# Side-chain swaps in a nanobody directed at toxin CcdB

The site on toxin CcdB from Burkholderiales posed a mixed chemical problem. Hydrophobic side chains on its strands and helices lay beside loops bearing both acids and bases, so a binder had to cover nonpolar surface while accommodating charges of either sign. All structures and binding outcomes described here were computed, and none was measured.

Target sequence: MPQWDVYPNPVAASRERIPYLVVVQSDLLEGLPTRLVAPLSRSTVEQGWPPRMAPTFDVAGETLRLKAHETGVVTARALRQPVASLRQESHRIVDALDAVISGL

Starting nanobody: EVQLLESGGGEVQPGGSLRLSCAASGFTVGGHTMSWYRQAPGKQREWVSTIGKFGGKFYAESVKGRFTISRDNAKNTLYLQMSSLRAEDTAVYYCARSRPFDEEPSDNDAYVWGQGTLVTVKP

Backbone model:
Amino acid sequence: MPQWDVYPNPVAASRERIPYLVVVQSDLLEGLPTRLVAPLSRSTVEQGWPPRMAPTFDVAGETLRLKAHETGVVTARALRQPVASLRQESHRIVDALDAVISGL
Amino acid sequence: EVQLLESGGGEVQPGGSLRLSCAASGFTVGGHTMSWYRQAPGKQREWVSTIGKFGGKFYAESVKGRFTISRDNAKNTLYLQMSSLRAEDTAVYYCARSRPFDEEPSDNDAYVWGQGTLVTVKP
């Protein structure tokens, strides 16, 4: 599960509103049984938020909003069959995480 | 069950102040990202402010410097201190909690919303 890889959301209850999760933890932590992830959401509620804080990405043909404020943990084995990588966009993800942790 | 109840709205003169409260039940506000939104008559709901679960505070440009979001975890209550109020601040104000992706939803909503409290700034 490389950092910045995008996986289908393994949690069925939220999958319609949150189709994917992106791995945000460093590859140096690959030995852990868990992965820190951030949701890629269909939500429009965050539309008025500062763009840096809740950026959008194109994933599998769909525009989705990163909910950096809702990072969470999944078991590594729940992440199967990545659909994309956001590595080339990773600076935008890092900026969003920095914004929600450190403040704007 | 998860519930949010806003209070503290009312009528105020321009330049005045109000403090809104949002009492939460069924969860702990300190563990969640909490937001204030507002909706003026005939307009779409508008983001006002957010306090993150790590304590970061964020504001819409239109309220920055005038509004302060805070929470009291002992009282399980979210606050919005509003000052230097203007006519364009007139709206129903809502508190909201985002649902984590791994929380079992009771109704498929991405957010939990309060019923709202009306703030009227006289012209």

Each step was made on the best design so far, called the current lead, and was compared with it.

## Step 1: Y111S

Binder Tyr111, in CDR3, lay against target Val45 and Glu46 and hydrogen-bonded to the latter. With serine there, predicted binding was greatly reduced, and the starting design remained the current lead. The variant could not be placed reliably on the target, so loss of the ring's packing was only a possible cause.

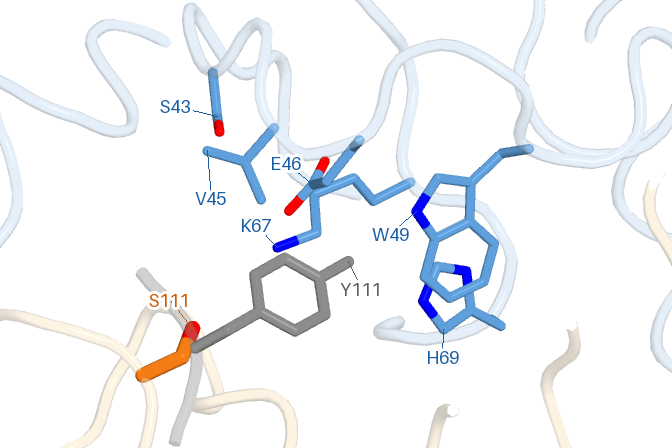
Y111S near target Val45 and Glu46, with the old side chain in gray, the new one in orange and target residues in blue. Each close-up shows one of several predicted models, with close polar atoms joined by dashes; the text follows the consensus of the predictions, so the two can differ.

## Step 2: A110D

Binder Ala110, in CDR3, only grazed target Arg17. The aspartate variant was expected to be a stronger binder and became the current lead. Asp110 formed salt bridges with target Arg17 and Lys67, hydrogen-bonded to Ser41 and touched Ser43. Pairing with these bases probably outweighed repulsion from nearby target Glu46.

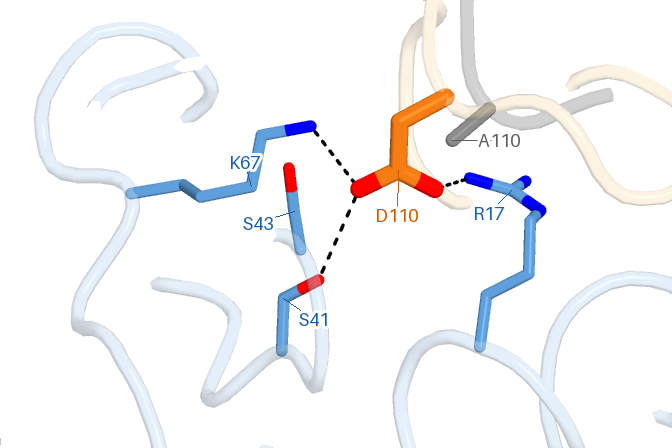
A110D with target Arg17, Ser41, Ser43 and Lys67.

## Step 3: D102Y

In CDR3, binder Asp102 made marginal contact with target Val11. Tyrosine left predicted binding essentially unchanged and was not kept. The ring also only brushed Val11, apparently finding little extra surface to cover.

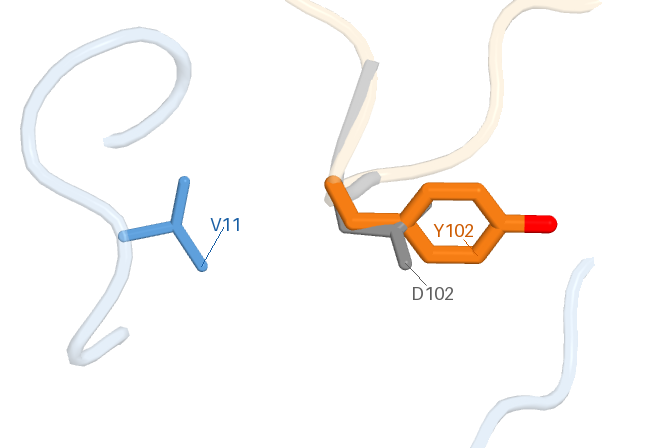
D102Y beside target Val11.

## Step 4: G52V and K57T

Neither Gly52 nor Lys57, in the binder's CDR2, had a persistent target contact. With valine and threonine in their places, the modelled interaction got stronger, and both swaps entered the current lead. Val52 rested against target Val100, while Thr57 found no steady partner. Added hydrophobic contact was a plausible cause, although this step alone could not separate the swaps.

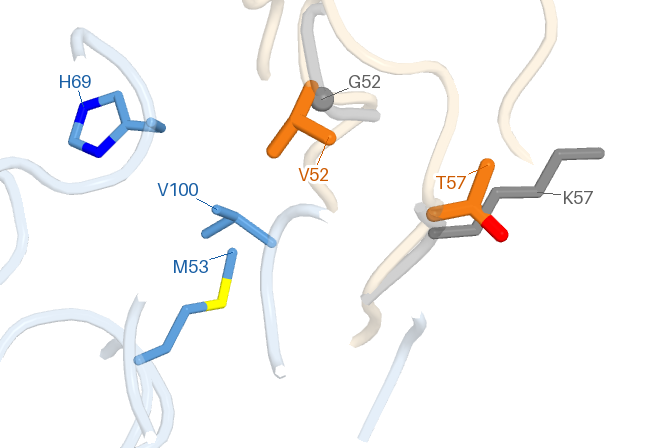
G52V and K57T with target Met53, His69 and Val100.

## Step 5: N108D

Binder Asn108, in CDR3, skimmed target Glu16 and Arg17. Predicted binding was about the same with aspartate, so asparagine stayed. Asp108 scarcely reached Arg17, which suggested that an acid gained little from being near a base without forming a salt bridge.

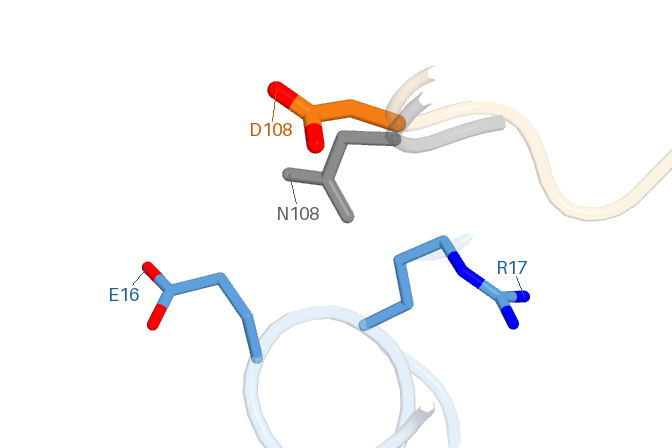
N108D near target Glu16 and Arg17.

## Step 6: Y111D

In the current lead, binder Tyr111 contacted target Val45 and Glu46 and hydrogen-bonded to Glu46 and His69. Aspartate left the modelled interaction about as strong and was not adopted. Asp111 still touched Val45 but sat near the like charge of Glu46. The contacts did not explain why aspartate was tolerated when serine had not been, though the swaps acquired in between may have reduced reliance on the ring.

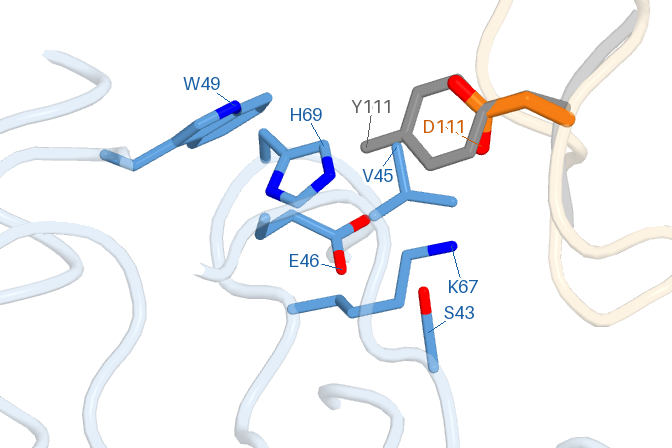
Y111D with target Val45, Glu46 and His69.

## Step 7: R99K

Binder Arg99, in CDR3, leaned on target Arg17. The swap to lysine made no appreciable difference to predicted binding, and arginine was retained. Lys99 kept the same contact, consistent with one long, basic side chain standing in for another.

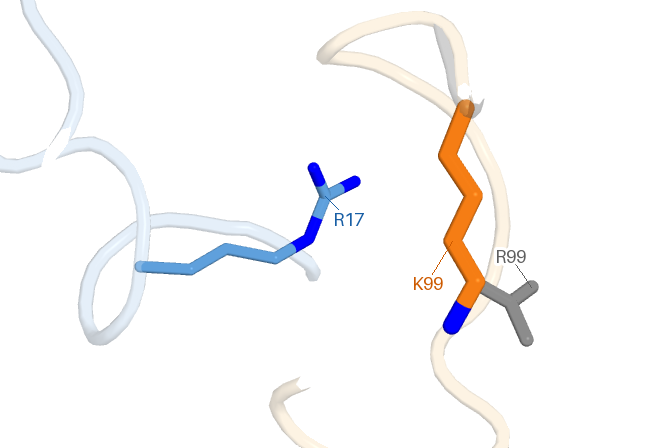
R99K beside target Arg17.

## Step 8: T50S and D110S

Binder Thr50, in CDR2, touched target Trp49, while binder Asp110 paired with target Arg17 and Lys67. With serine at both positions, the design was expected to be a much weaker binder and was set aside. Ser50 still met Trp49, whereas Ser110 hydrogen-bonded to target Ser43 and formed no salt bridges. The lost charge probably contributed, but the missing methyl group at position 50 could also have mattered.

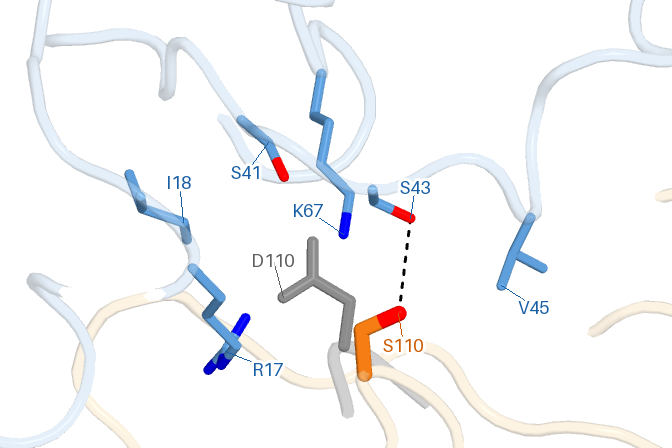
D110S with target Arg17, Ser41, Ser43 and Lys67.

## Step 9: G56V

Binder Gly56, in CDR2, hardly reached target Val100. Valine improved predicted binding and was carried into the current lead. Val56 packed against target Val100, Ile101 and Gly103, at the end of a helix. Engaging this surface seemed to outweigh the loss of a salt bridge from binder Lys53 to target Glu70, and of contacts from binder Phe58 to target Gly103 and Leu104.

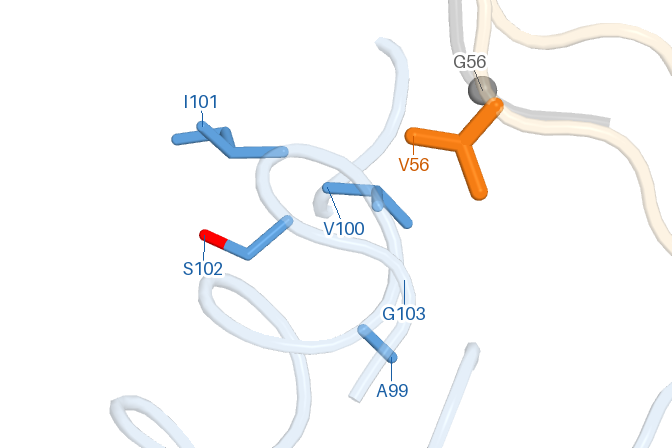
G56V with target Val100, Ile101 and Gly103.

## Step 10: R99G

Binder Arg99 now made only glancing contact with target Arg17, Lys67 and Glu70. The modelled interaction got far weaker with glycine, and the swap was dropped. No dependable bound arrangement emerged, and the sparse original contacts did not account for the loss. Since lysine had been tolerated, a side chain here may have supported the shape of CDR3, which flexible glycine could have loosened.

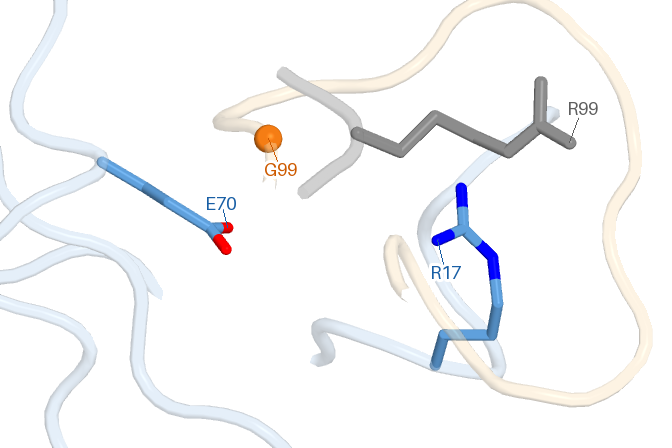
R99G near target Arg17 and Glu70.

## Step 11: V52G

Binder Val52 sat against target His69 and Val100. Returning it to glycine reduced predicted binding, so valine stayed. Gly52 had no lasting target contact, and neighboring binder Lys53 lost its hydrogen bond to the backbone of target Thr71. Because Thr57 remained in the binder, this step isolated a contribution from Val52, probably through filling space and steadying CDR2.

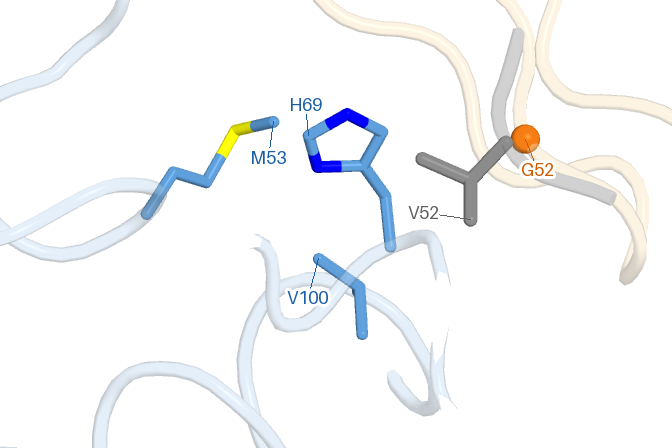
V52G with target Met53, His69 and Val100.

## Step 12: T50F

Binder Thr50 lay against Trp49 in a target loop. Phenylalanine sharply reduced predicted binding and was not kept. The ring reached target Met53 as well as Trp49, but binder Thr33 and Lys53 lost their hydrogen bonds to the backbones of target His69 and Thr71, and binder Val52 parted from target Val100. The added bulk probably pushed these neighbors out of position.

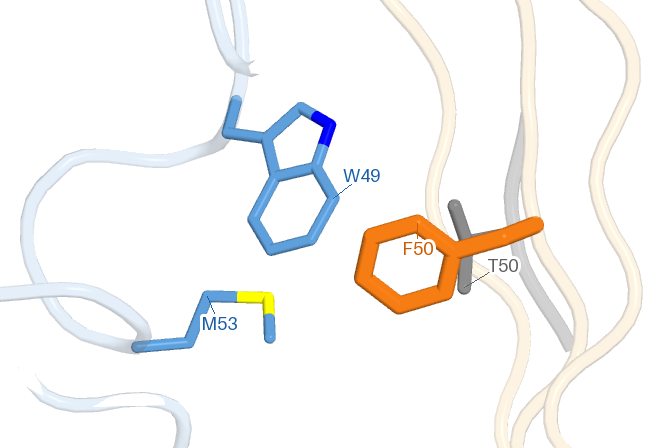
T50F beside target Trp49 and Met53.

## Step 13: S35T and V56T

Binder Ser35, in CDR1, lightly touched target Trp49, and binder Val56 covered target Val100, Ile101 and Gly103. With threonine at both positions, predicted binding held roughly level, and the current lead stood. Thr35 remained marginal, while Thr56 hydrogen-bonded to the backbone of Val100. That bond may have compensated for lost packing, although the swaps were not tested separately.

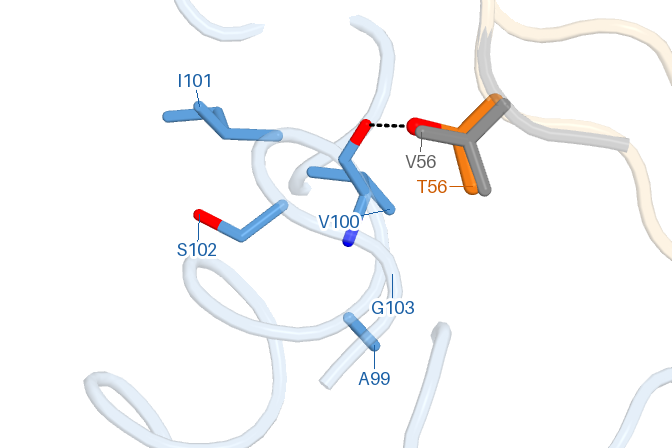
V56T with target Val100, Ile101 and Gly103.

## Step 14: V56S

Binder Val56, still against target Val100, Ile101 and Gly103, was changed to serine. The modelled interaction was about equally strong, and valine was retained. Ser56 hydrogen-bonded to the backbones of Val100 and Gly103. Helix ends often expose unpaired backbone groups, which may explain why a hydroxyl served about as well as a nonpolar side chain.

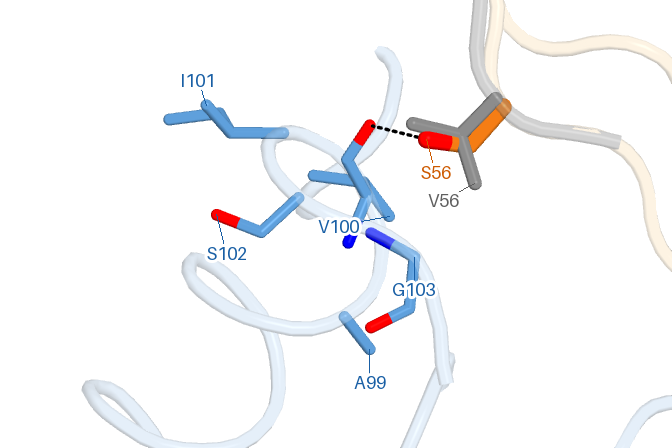
V56S with target Val100, Ile101 and Gly103.

## Step 15: D109Q

Binder Asp109, in CDR3, had only slight contact with target Arg17. Predicted binding was effectively unchanged by glutamine, which was not carried forward. Gln109 was equally peripheral, suggesting that the charge at this position mattered little.

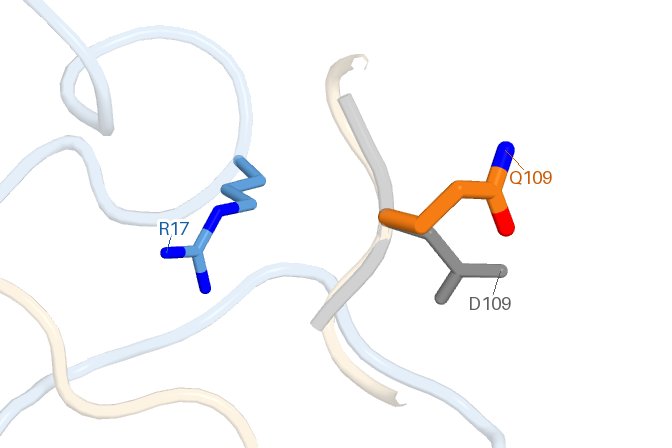
D109Q near target Arg17.

## Step 16: F101A

Binder Phe101, in CDR3, nestled among target Val11, Leu21, Val37, Pro39, Gly72 and Val74, and its backbone hydrogen-bonded to target Ser14. The alanine variant was expected to be a far weaker binder, so phenylalanine stayed. The variant's placement on the target was uncertain. A methyl group presumably could not fill the hydrophobic pocket that the ring had occupied.

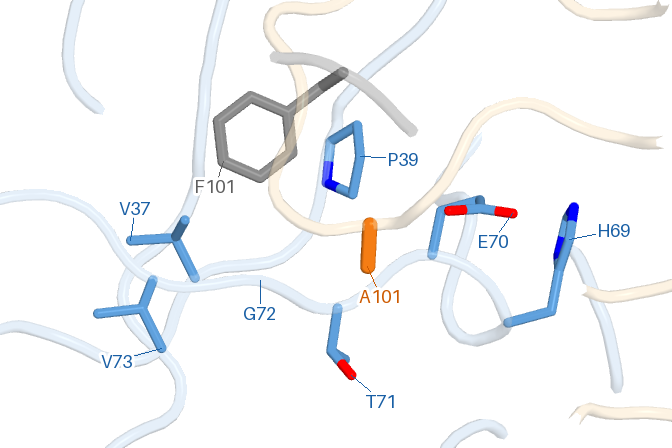
F101A, overlaid on the earlier design's pose, with target Val37, Pro39 and Gly72.

## Step 17: S98Y

Binder Ser98, in CDR3, touched and hydrogen-bonded to target Glu70. Tyrosine made the modelled interaction much weaker and was rejected. Tyr98 contacted target Lys67, His69 and Glu70, with its hydrogen bond going to Lys67 instead. Binder Thr33 shifted its bond off the His69 backbone, and binder Tyr111 lost its bond to target Glu46. The ring was probably too large for this polar network.

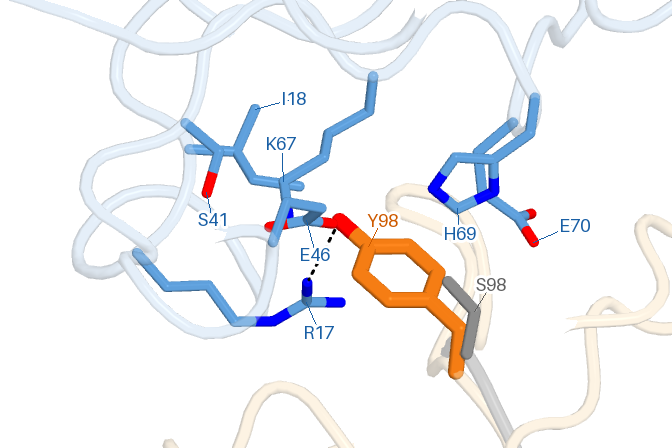
S98Y with target Glu46, Lys67, His69 and Glu70.

## The design with G52V, G56V, K57T and A110D

The best design overall was the one formed in step 9. It had a confidently modelled interface and was expected to be a far stronger binder than the starting nanobody.

Final sequence: EVQLLESGGGEVQPGGSLRLSCAASGFTVGGHTMSWYRQAPGKQREWVSTIVKFGVTFYAESVKGRFTISRDNAKNTLYLQMSSLRAEDTAVYYCARSRPFDEEPSDNDDYVWGQGTLVTVKP

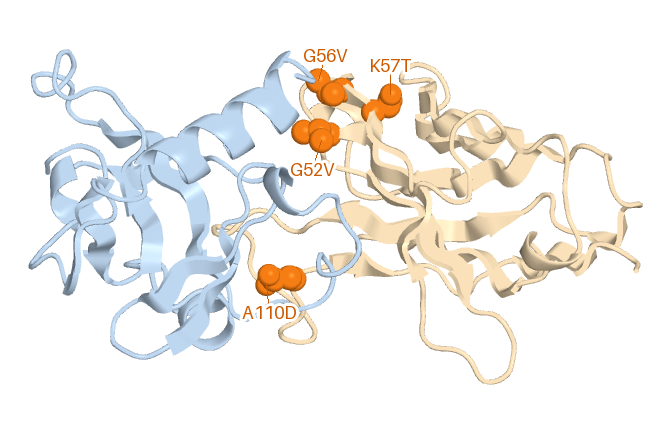
The whole complex, with the target in pale blue, the binder in pale orange and the side chains from G52V, G56V, K57T and A110D as orange spheres.

## What the predictions favored against CcdB

In CDR3, the predictions favored a large hydrophobic side chain, Phe101, in the pocket around target Leu21, Val37 and Val74, and an acid at binder position 110 to pair with target Arg17 and Lys67. In CDR2, they favored valine at 52 against target His69 and Val100, and a small side chain at 56 that could either pack or hydrogen-bond at the helix end. The binder's framework residues Tyr37, Trp47 and Trp113 also met the target loop spanning Val45 to Pro50, but were not varied.

Binder positions 50 and 98 were best left as compact threonine and serine, since aromatic rings reached more of the target yet greatly reduced predicted binding. Position 99 accepted arginine or lysine. Tyrosine remained the prudent choice at 111, where aspartate was tolerated in one background and serine was costly in another. Changing the charge at peripheral binder positions 102, 108 and 109 offered no predicted gain. Overall, the predictions favored avoiding glycine at 52, 56 and 99, bulky rings at 50 and 98, and removal of the ring at 101.